Mutating a nanobody against antibiotic biosynthesis monooxygenase

The target is antibiotic biosynthesis monooxygenase from Conexibacter, possibly a single domain of it: MAGVVHIPWYATVFRQDRVAAALQEVAPIALRYGATEIQIHQSRDDRYRFTHMIWFESRLAWETFWEGPEMVQFRARYAGWYQVPVLYVWHEVIARYEVEPAEEAPVAVEAPAPAADEAA

The starting nanobody, numbered sequentially rather than by an antibody scheme: QVKLEESGGGLVQAGGSLRLSCAASGSTSSIVVMGWFRQAPGKEREFVADIFDETGSTYYADSVKGRFTIYRDNYKNTVYLQMNSLKPEDTAVYYCNADLEGSPEDYWGQGTQVTVSS

Predicted starting complex, target first:
Amino acid sequence: MAGVVHIPWYATVFRQDRVAAALQEVAPIALRYGATEIQIHQSRDDRYRFTHMIWFESRLAWETFWEGPEMVQFRARYAGWYQVPVLYVWHEVIARYEVEPAEEAPVAVEAPAPAADEAA
Amino acid sequence: QVKLEESGGGLVQAGGSLRLSCAASGSTSSIVVMGWFRQAPGKEREFVADIFDETGSTYYADSVKGRFTIYRDNYKNTVYLQMNSLKPEDTAVYYCNADLEGSPEDYWGQGTQVTVSS
């Protein structure tokens, strides 16, 4: 039932920074459709290549998001910024390992994740 | 169709400032992003800064963050690049670029030369 989709976006010429920006703006909408985690990776080996990963509790929730009004509008608005077809793949998570997270420690964790670029 | 006209380039000493302008005309209601690229002699054209039409969000190349500011006028048909603390490495032809909603084609200005002398 639960799984992760991998969406492979590949930017067209000169659009790698624009795709990066657009994906960051649209990605949180998946949370409204029941996504439990979202990661967007831009390749350091090829700045045009993105892996957009979304954890959903069901395939139906993923399909409802992907064919929902926000993602349909996103794909239409930015047509020409990425190569088509967008060949996403649904995966079963067969294993996951992580270090234990720190408990609510009396010493604060000091390294928050950076946000999108806001230079003034 | 969109036409982009750049202005504001020139010769400036290191540490100086310039403001580039890009005026868009034609089917401008379809523009989703406008921005600046630059190309130095013998180098590839590189991204400098973007401003998205709907959100007004701005994005910058690492090499210019904190020194350059992109912004637009009240009519949203003209985009500016304020370039402060200019360095000789900023010497390039600066090109305005726009992407339109739903179009695979983008639009480029003619380019404006910026030369920073030491």

All structures and binding effects here are computed predictions, not measurements.

Q: What does V32→F + E54→T + T55→V do, in the nanobody's CDR1 and CDR2?

A: The combination is predicted to be deleterious. F32 meets the same target residues as valine (R77, Y78 and W81), T54 gives up a salt bridge to target R77, and V55 loses a marginal contact with target E25. The lost charge pair may matter, but no mutation is isolated. The starting design remains the incumbent, the best so far.

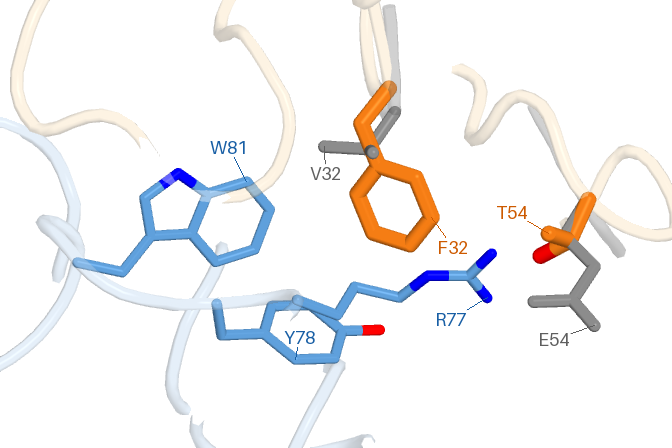
V32→F and E54→T beside target R77, Y78 and W81, with old side chains gray, new ones orange and target residues blue. Throughout, dashed lines are the polar contacts of just the one model drawn; some don't hold up in repeat predictions, and the text doesn't count them.

Q: How does D50→L in CDR2 fare?

A: It is predicted to be neutral and is not kept. Leucine cannot form aspartate's salt bridge with target R18, but it still lies against that residue and reaches target A21. Binder F52 and T55 also gain contacts along the same helix, so packing may offset the lost charge.

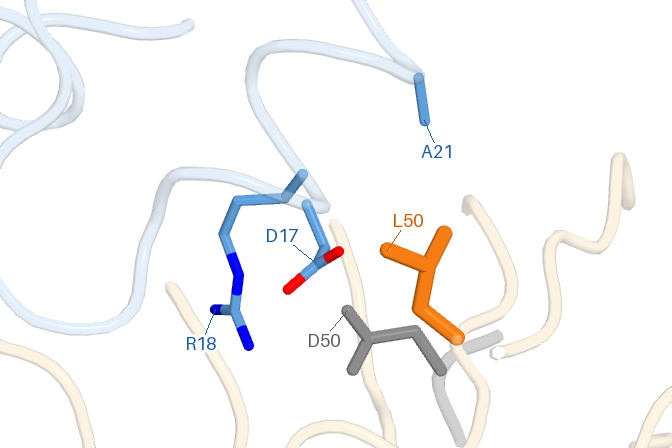
D50→L with target D17, R18 and A21.

Q: What about S57→N, also in CDR2?

A: This mutation is predicted to be beneficial and enters the incumbent. Serine and asparagine both hydrogen-bond to target E25. The longer amide may meet the carboxylate at a better angle, though the contacts themselves show no difference.

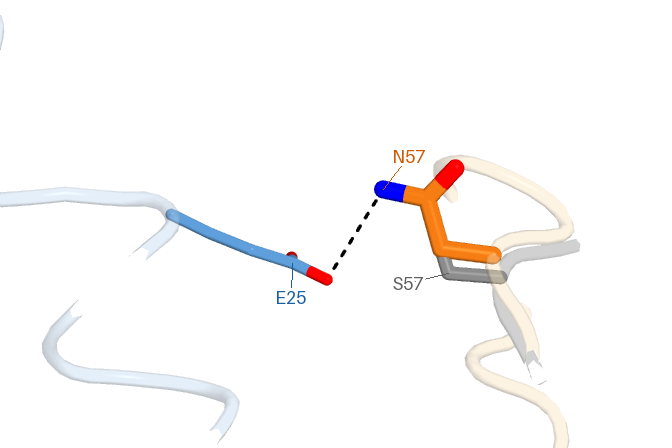
S57→N with target E25.

Q: What follows from E101→D in CDR3?

A: The effect is predicted to be neutral, so E101 stays. The shorter acid loses some packing against target R77 but keeps the salt bridge, suggesting that either length can serve.

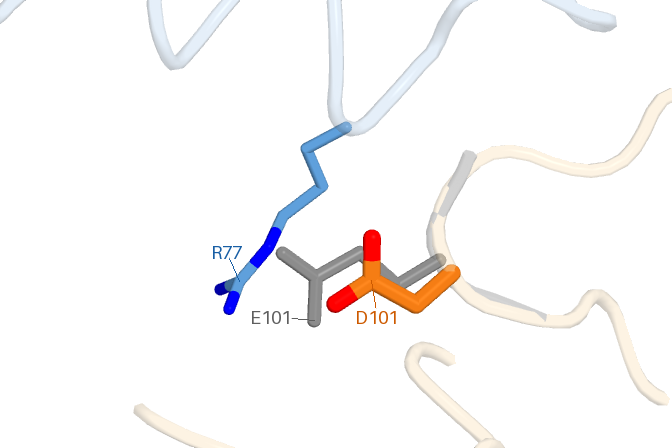
E101→D with target R77.

Q: What does D50→L do now that N57 is present?

A: Again it is predicted to be neutral and is set aside. Leucine trades the salt bridge to target R18 for contact with target A21, and binder F52 and T55 gain as before. This time binder V32, V33 and W108 lose contacts with target W81, R18 and F14, respectively.

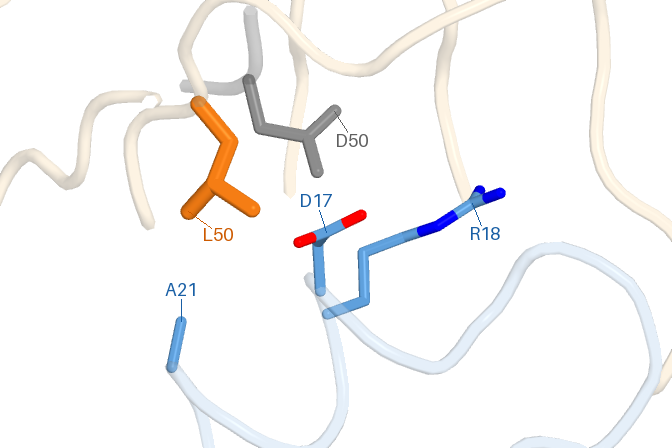
D50→L beside target D17, R18 and A21.

Q: How does D50→L + E101→D + P104→K fare, across CDR2 and CDR3?

A: Together they are predicted to be beneficial, and all three join the incumbent. L50 makes its familiar trade, and D101 both lies against target R77 and pairs with its charge. K104 keeps proline's backbone hydrogen bond to target R15 and adds contact with target G80, while CDR1 sheds some packing. Lysine is the new ingredient, but without a test of it alone, the gain belongs to the combination.

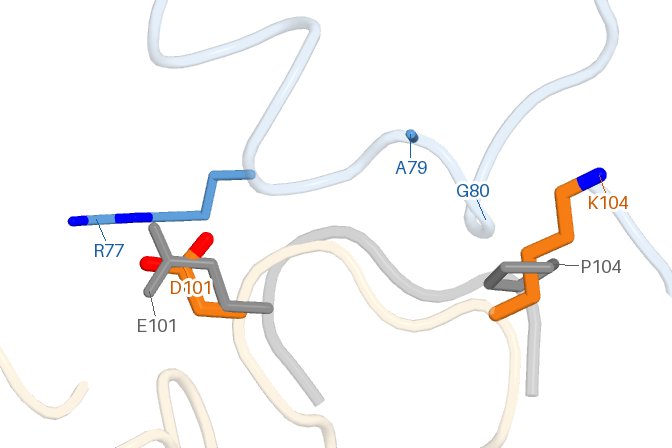
P104→K and E101→D with target R77, A79 and G80.

Q: What happens with D101→Q?

A: It is predicted to be deleterious, and D101 stays. Glutamine still touches target R77 but has no charge for a salt bridge. That loss may contribute, and added aromatic contacts at binder V32 and F52 apparently do not compensate.

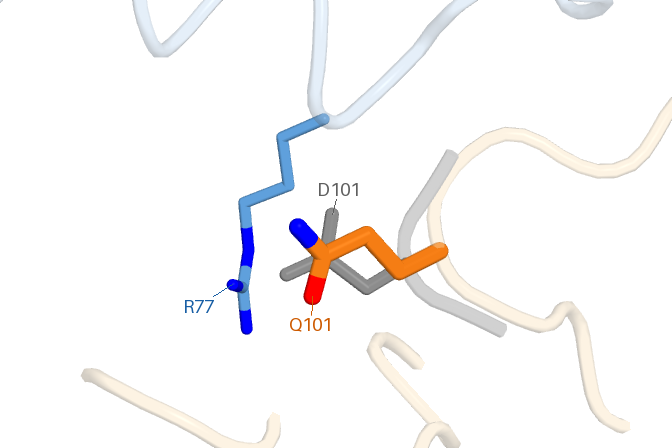
D101→Q with target R77.

Q: And K104→Y, further along CDR3?

A: The swap is predicted to be neutral, leaving lysine in place. Tyrosine keeps the backbone bond to target R15 and the contact with target G80, and extends to target A79. Such different side chains faring alike suggests that positive charge is unnecessary here.

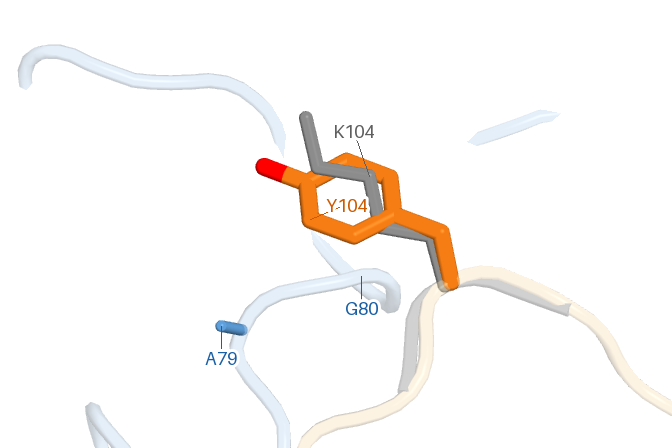
K104→Y with target A79 and G80.

Q: What does F52→M do in CDR2?

A: Methionine is predicted to be beneficial and is carried forward. It retains phenylalanine's contacts with target A21, A22, E25 and Y78, and adds target W81. A flexible, nonpolar chain may fit between the two helices better than a rigid ring. Elsewhere, binder V32, V33 and F37 gain contacts, while L50, Y59 and D106 lose some.

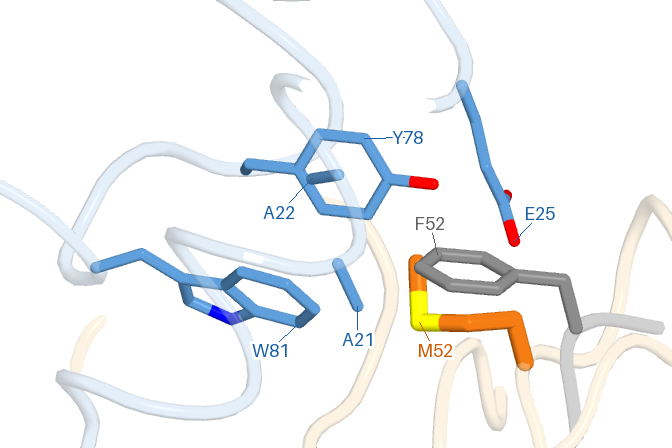
F52→M with target A21, A22, E25, Y78 and W81.

Q: How does Y59→I + G102→L + D106→S fare, in CDR2 and CDR3?

A: This design is predicted to be deleterious and is dropped. Lacking a hydroxyl, I59 loses the hydrogen bond to target E25 and touches only target A21. L102 preserves the backbone bond to target R77 and reaches target A76, while S106 largely withdraws from target R15. Either loss could be responsible.

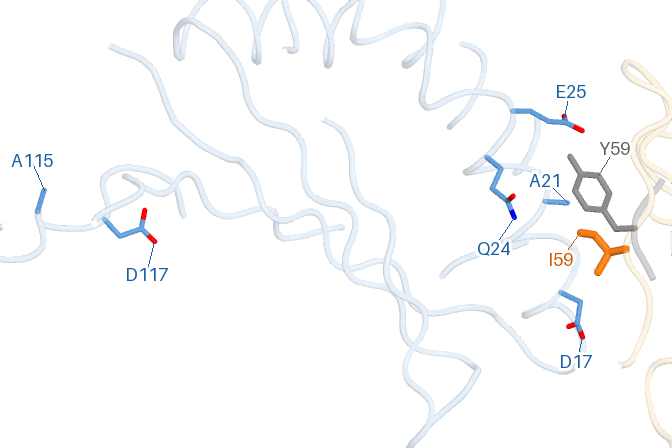
Y59→I with nearby target residues including D17, A21, Q24 and E25.

Q: What comes of V33→T + L50→E + D106→E, one in each CDR?

A: The set is predicted to be strongly deleterious and is discarded. The complex cannot be modelled reliably, so its new contacts are unknown. In the incumbent, V33 lies against target R18 and W81, L50 against target D17 and R18, and D106 against target R15. Added polarity or a long acid near target D17 might disturb this patch, but that is conjecture.

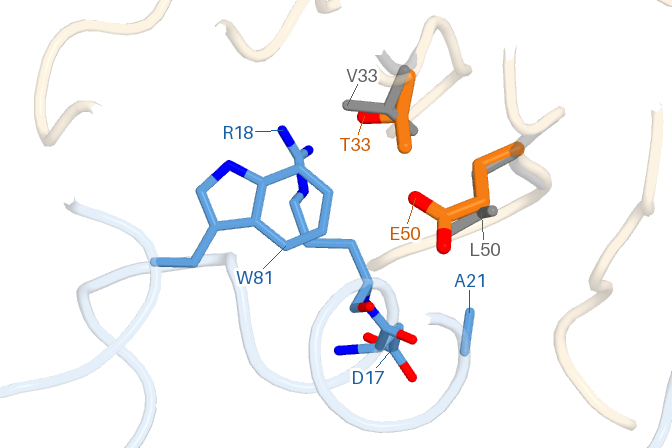
L50→E and V33→T, overlaid on the incumbent's pose, with target D17, R18, A21 and W81.

Q: What about L50→W by itself?

A: Tryptophan is predicted to be strongly deleterious, so leucine stays. It touches target R18 and A21 instead of D17 and R18. Binder M52 loses target A21, and binder T55 loses its hold on target E25. With the smaller aspartate and leucine both tolerated, the likely problem is bulk displacing CDR2.

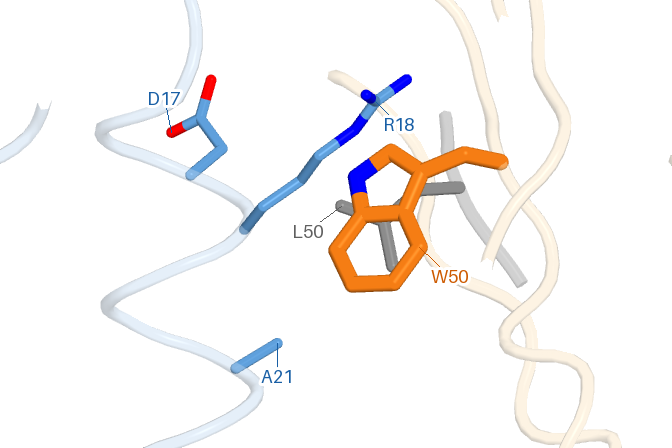
L50→W with target D17, R18 and A21.

Q: What does N97→V do at the base of CDR3?

A: It is predicted to be neutral and is not adopted. Valine cannot make asparagine's hydrogen bond to target R18. However, binder D106 gains a salt bridge to that arginine and binder L50 reaches target A21, which may compensate.

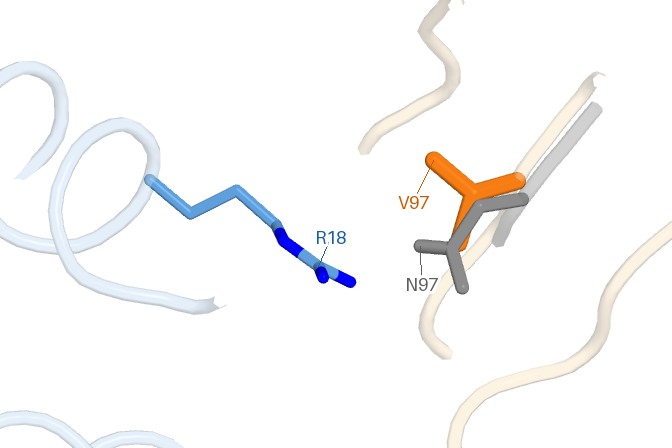
N97→V with target R18.

Q: How does D101→N fare?

A: The change is predicted to be neutral, and aspartate remains. Asparagine stays against target R77 without a salt bridge, just as glutamine does. Lost charge alone therefore seems not to explain glutamine's result. An uncharged residue may need to be short here, although the contacts do not distinguish the two.

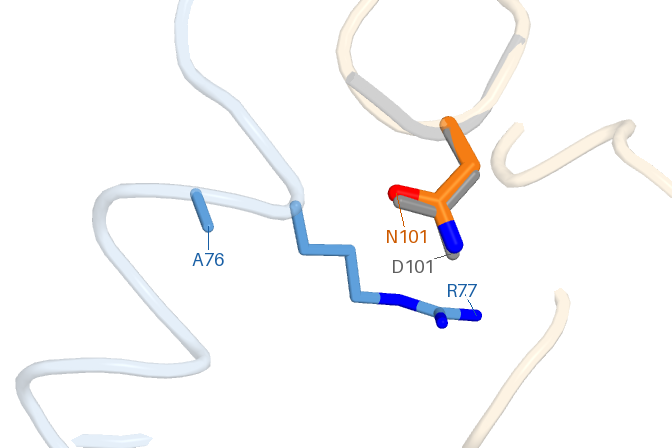
D101→N with target A76 and R77.

Q: What happens with M52→E + Y59→R + A98→F, in CDR2 and CDR3?

A: These mutations are predicted to be strongly deleterious and are rejected. No dependable binding arrangement emerges. Possible causes include an acid in methionine's largely nonpolar site beside target E25, removal of the tyrosine that contacts target A21 and E25, and a large ring where alanine only grazes target R18.

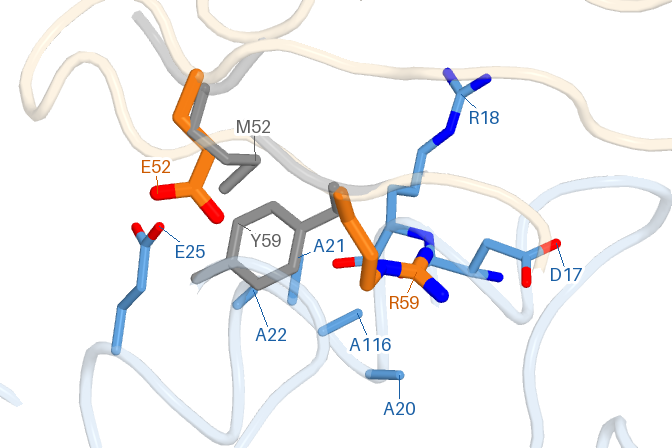
M52→E and Y59→R, overlaid on the incumbent's pose, with target residues including R18, A21, A22 and E25.

Q: What does D99→E + D101→Y + K104→T do, all within CDR3?

A: The trio is predicted to be strongly deleterious, and the incumbent stands. E99 keeps the salt bridges to target R15 and R18 and the hydrogen bond to target W81. But Y101 cannot pair with the charge of target R77, T104 loses target G80, and binder G102 loses its backbone bond to target R77. The loop may have shifted, though no single mutation can be blamed.

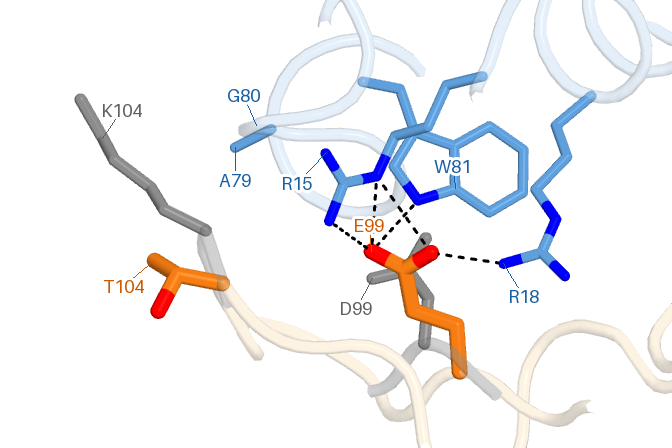
D99→E and K104→T with target R15, R18, A79, G80 and W81.

Q: How about N57→G + D99→E + S103→W, in CDR2 and CDR3?

A: This too is predicted to be strongly deleterious and is not kept. G57 forfeits the hydrogen bond to target E25. W103 finds no lasting partner, whereas serine brushes target A79 and G80. E99 again keeps its polar bonds, yet framework residues F37 and R45 lose target F14. The longer acid might shift the nanobody, but it is never tested alone.

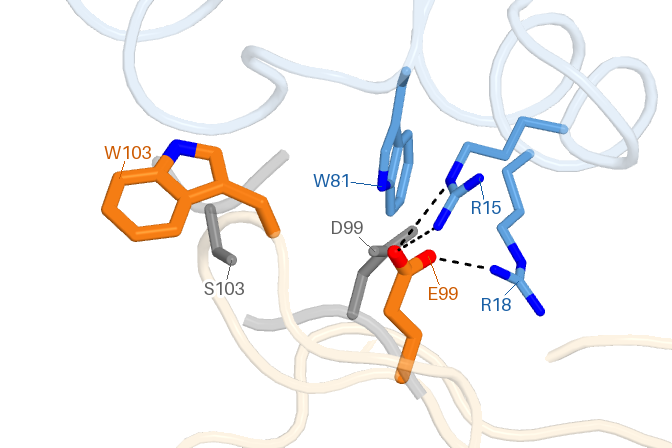
D99→E and S103→W with target R15, R18 and W81.

Q: What comes of V32→P + T55→Y + L100→S, one in each CDR?

A: The result is predicted to be strongly deleterious, leaving the incumbent unchanged. P32 keeps valine's partners, and S100 loses only a glancing contact with target R77. Y55 still touches target E25 but drops threonine's hydrogen bond, and binder Y59 loses E25 altogether. A new salt bridge from binder D53 to target R77 apparently cannot make up for this, although proline could also strain CDR1.

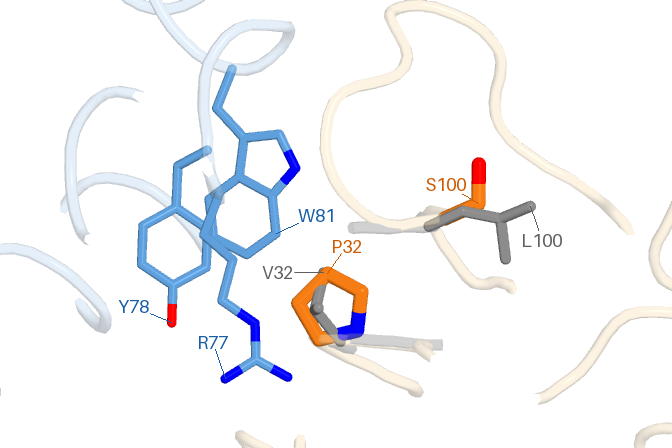
V32→P and L100→S with target R77, Y78 and W81.

The best design overall carries D50→L + F52→M + S57→N + E101→D + P104→K. It has a confidently modelled interface and is predicted to bind far better than the start.

Its sequence is: QVKLEESGGGLVQAGGSLRLSCAASGSTSSIVVMGWFRQAPGKEREFVALIMDETGNTYYADSVKGRFTIYRDNYKNTVYLQMNSLKPEDTAVYYCNADLDGSKEDYWGQGTQVTVSS

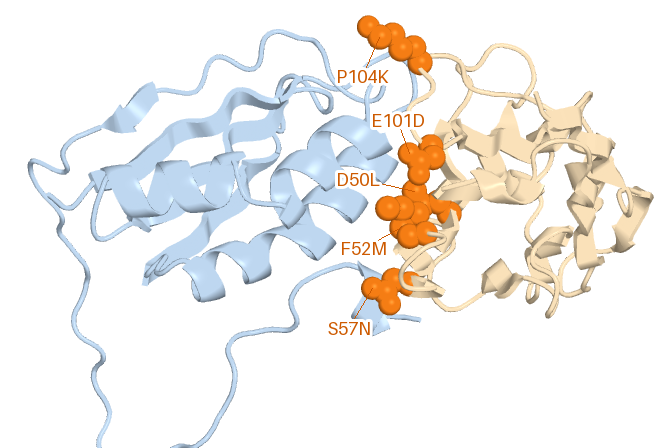
The final complex, target pale blue and nanobody pale orange, with side chains that differ from the start as orange spheres.

The predictions favor flexible, nonpolar methionine at binder position 52, spanning target A21, A22, Y78 and W81, with valines at 32 and 33 nearby. They favor hydrogen-bond donors around target E25, supplied by binder T55, N57 and Y59. Binder D99 engages target R15, R18 and W81, while framework F37, R45 and W108 cover target F14, though none of these is tested alone.

Target R77 takes salt bridges from binder E54 and D101 and a backbone bond from G102. Position 101 accepts either acid or asparagine, 104 accepts lysine or tyrosine, 97 tolerates valine, and 50 suits leucine or aspartate. The predictions argue against tryptophan at 50, glutamine at 101 and, less certainly, combinations that lengthen D99, put charge at 52 or strip hydrogen bonds from target E25.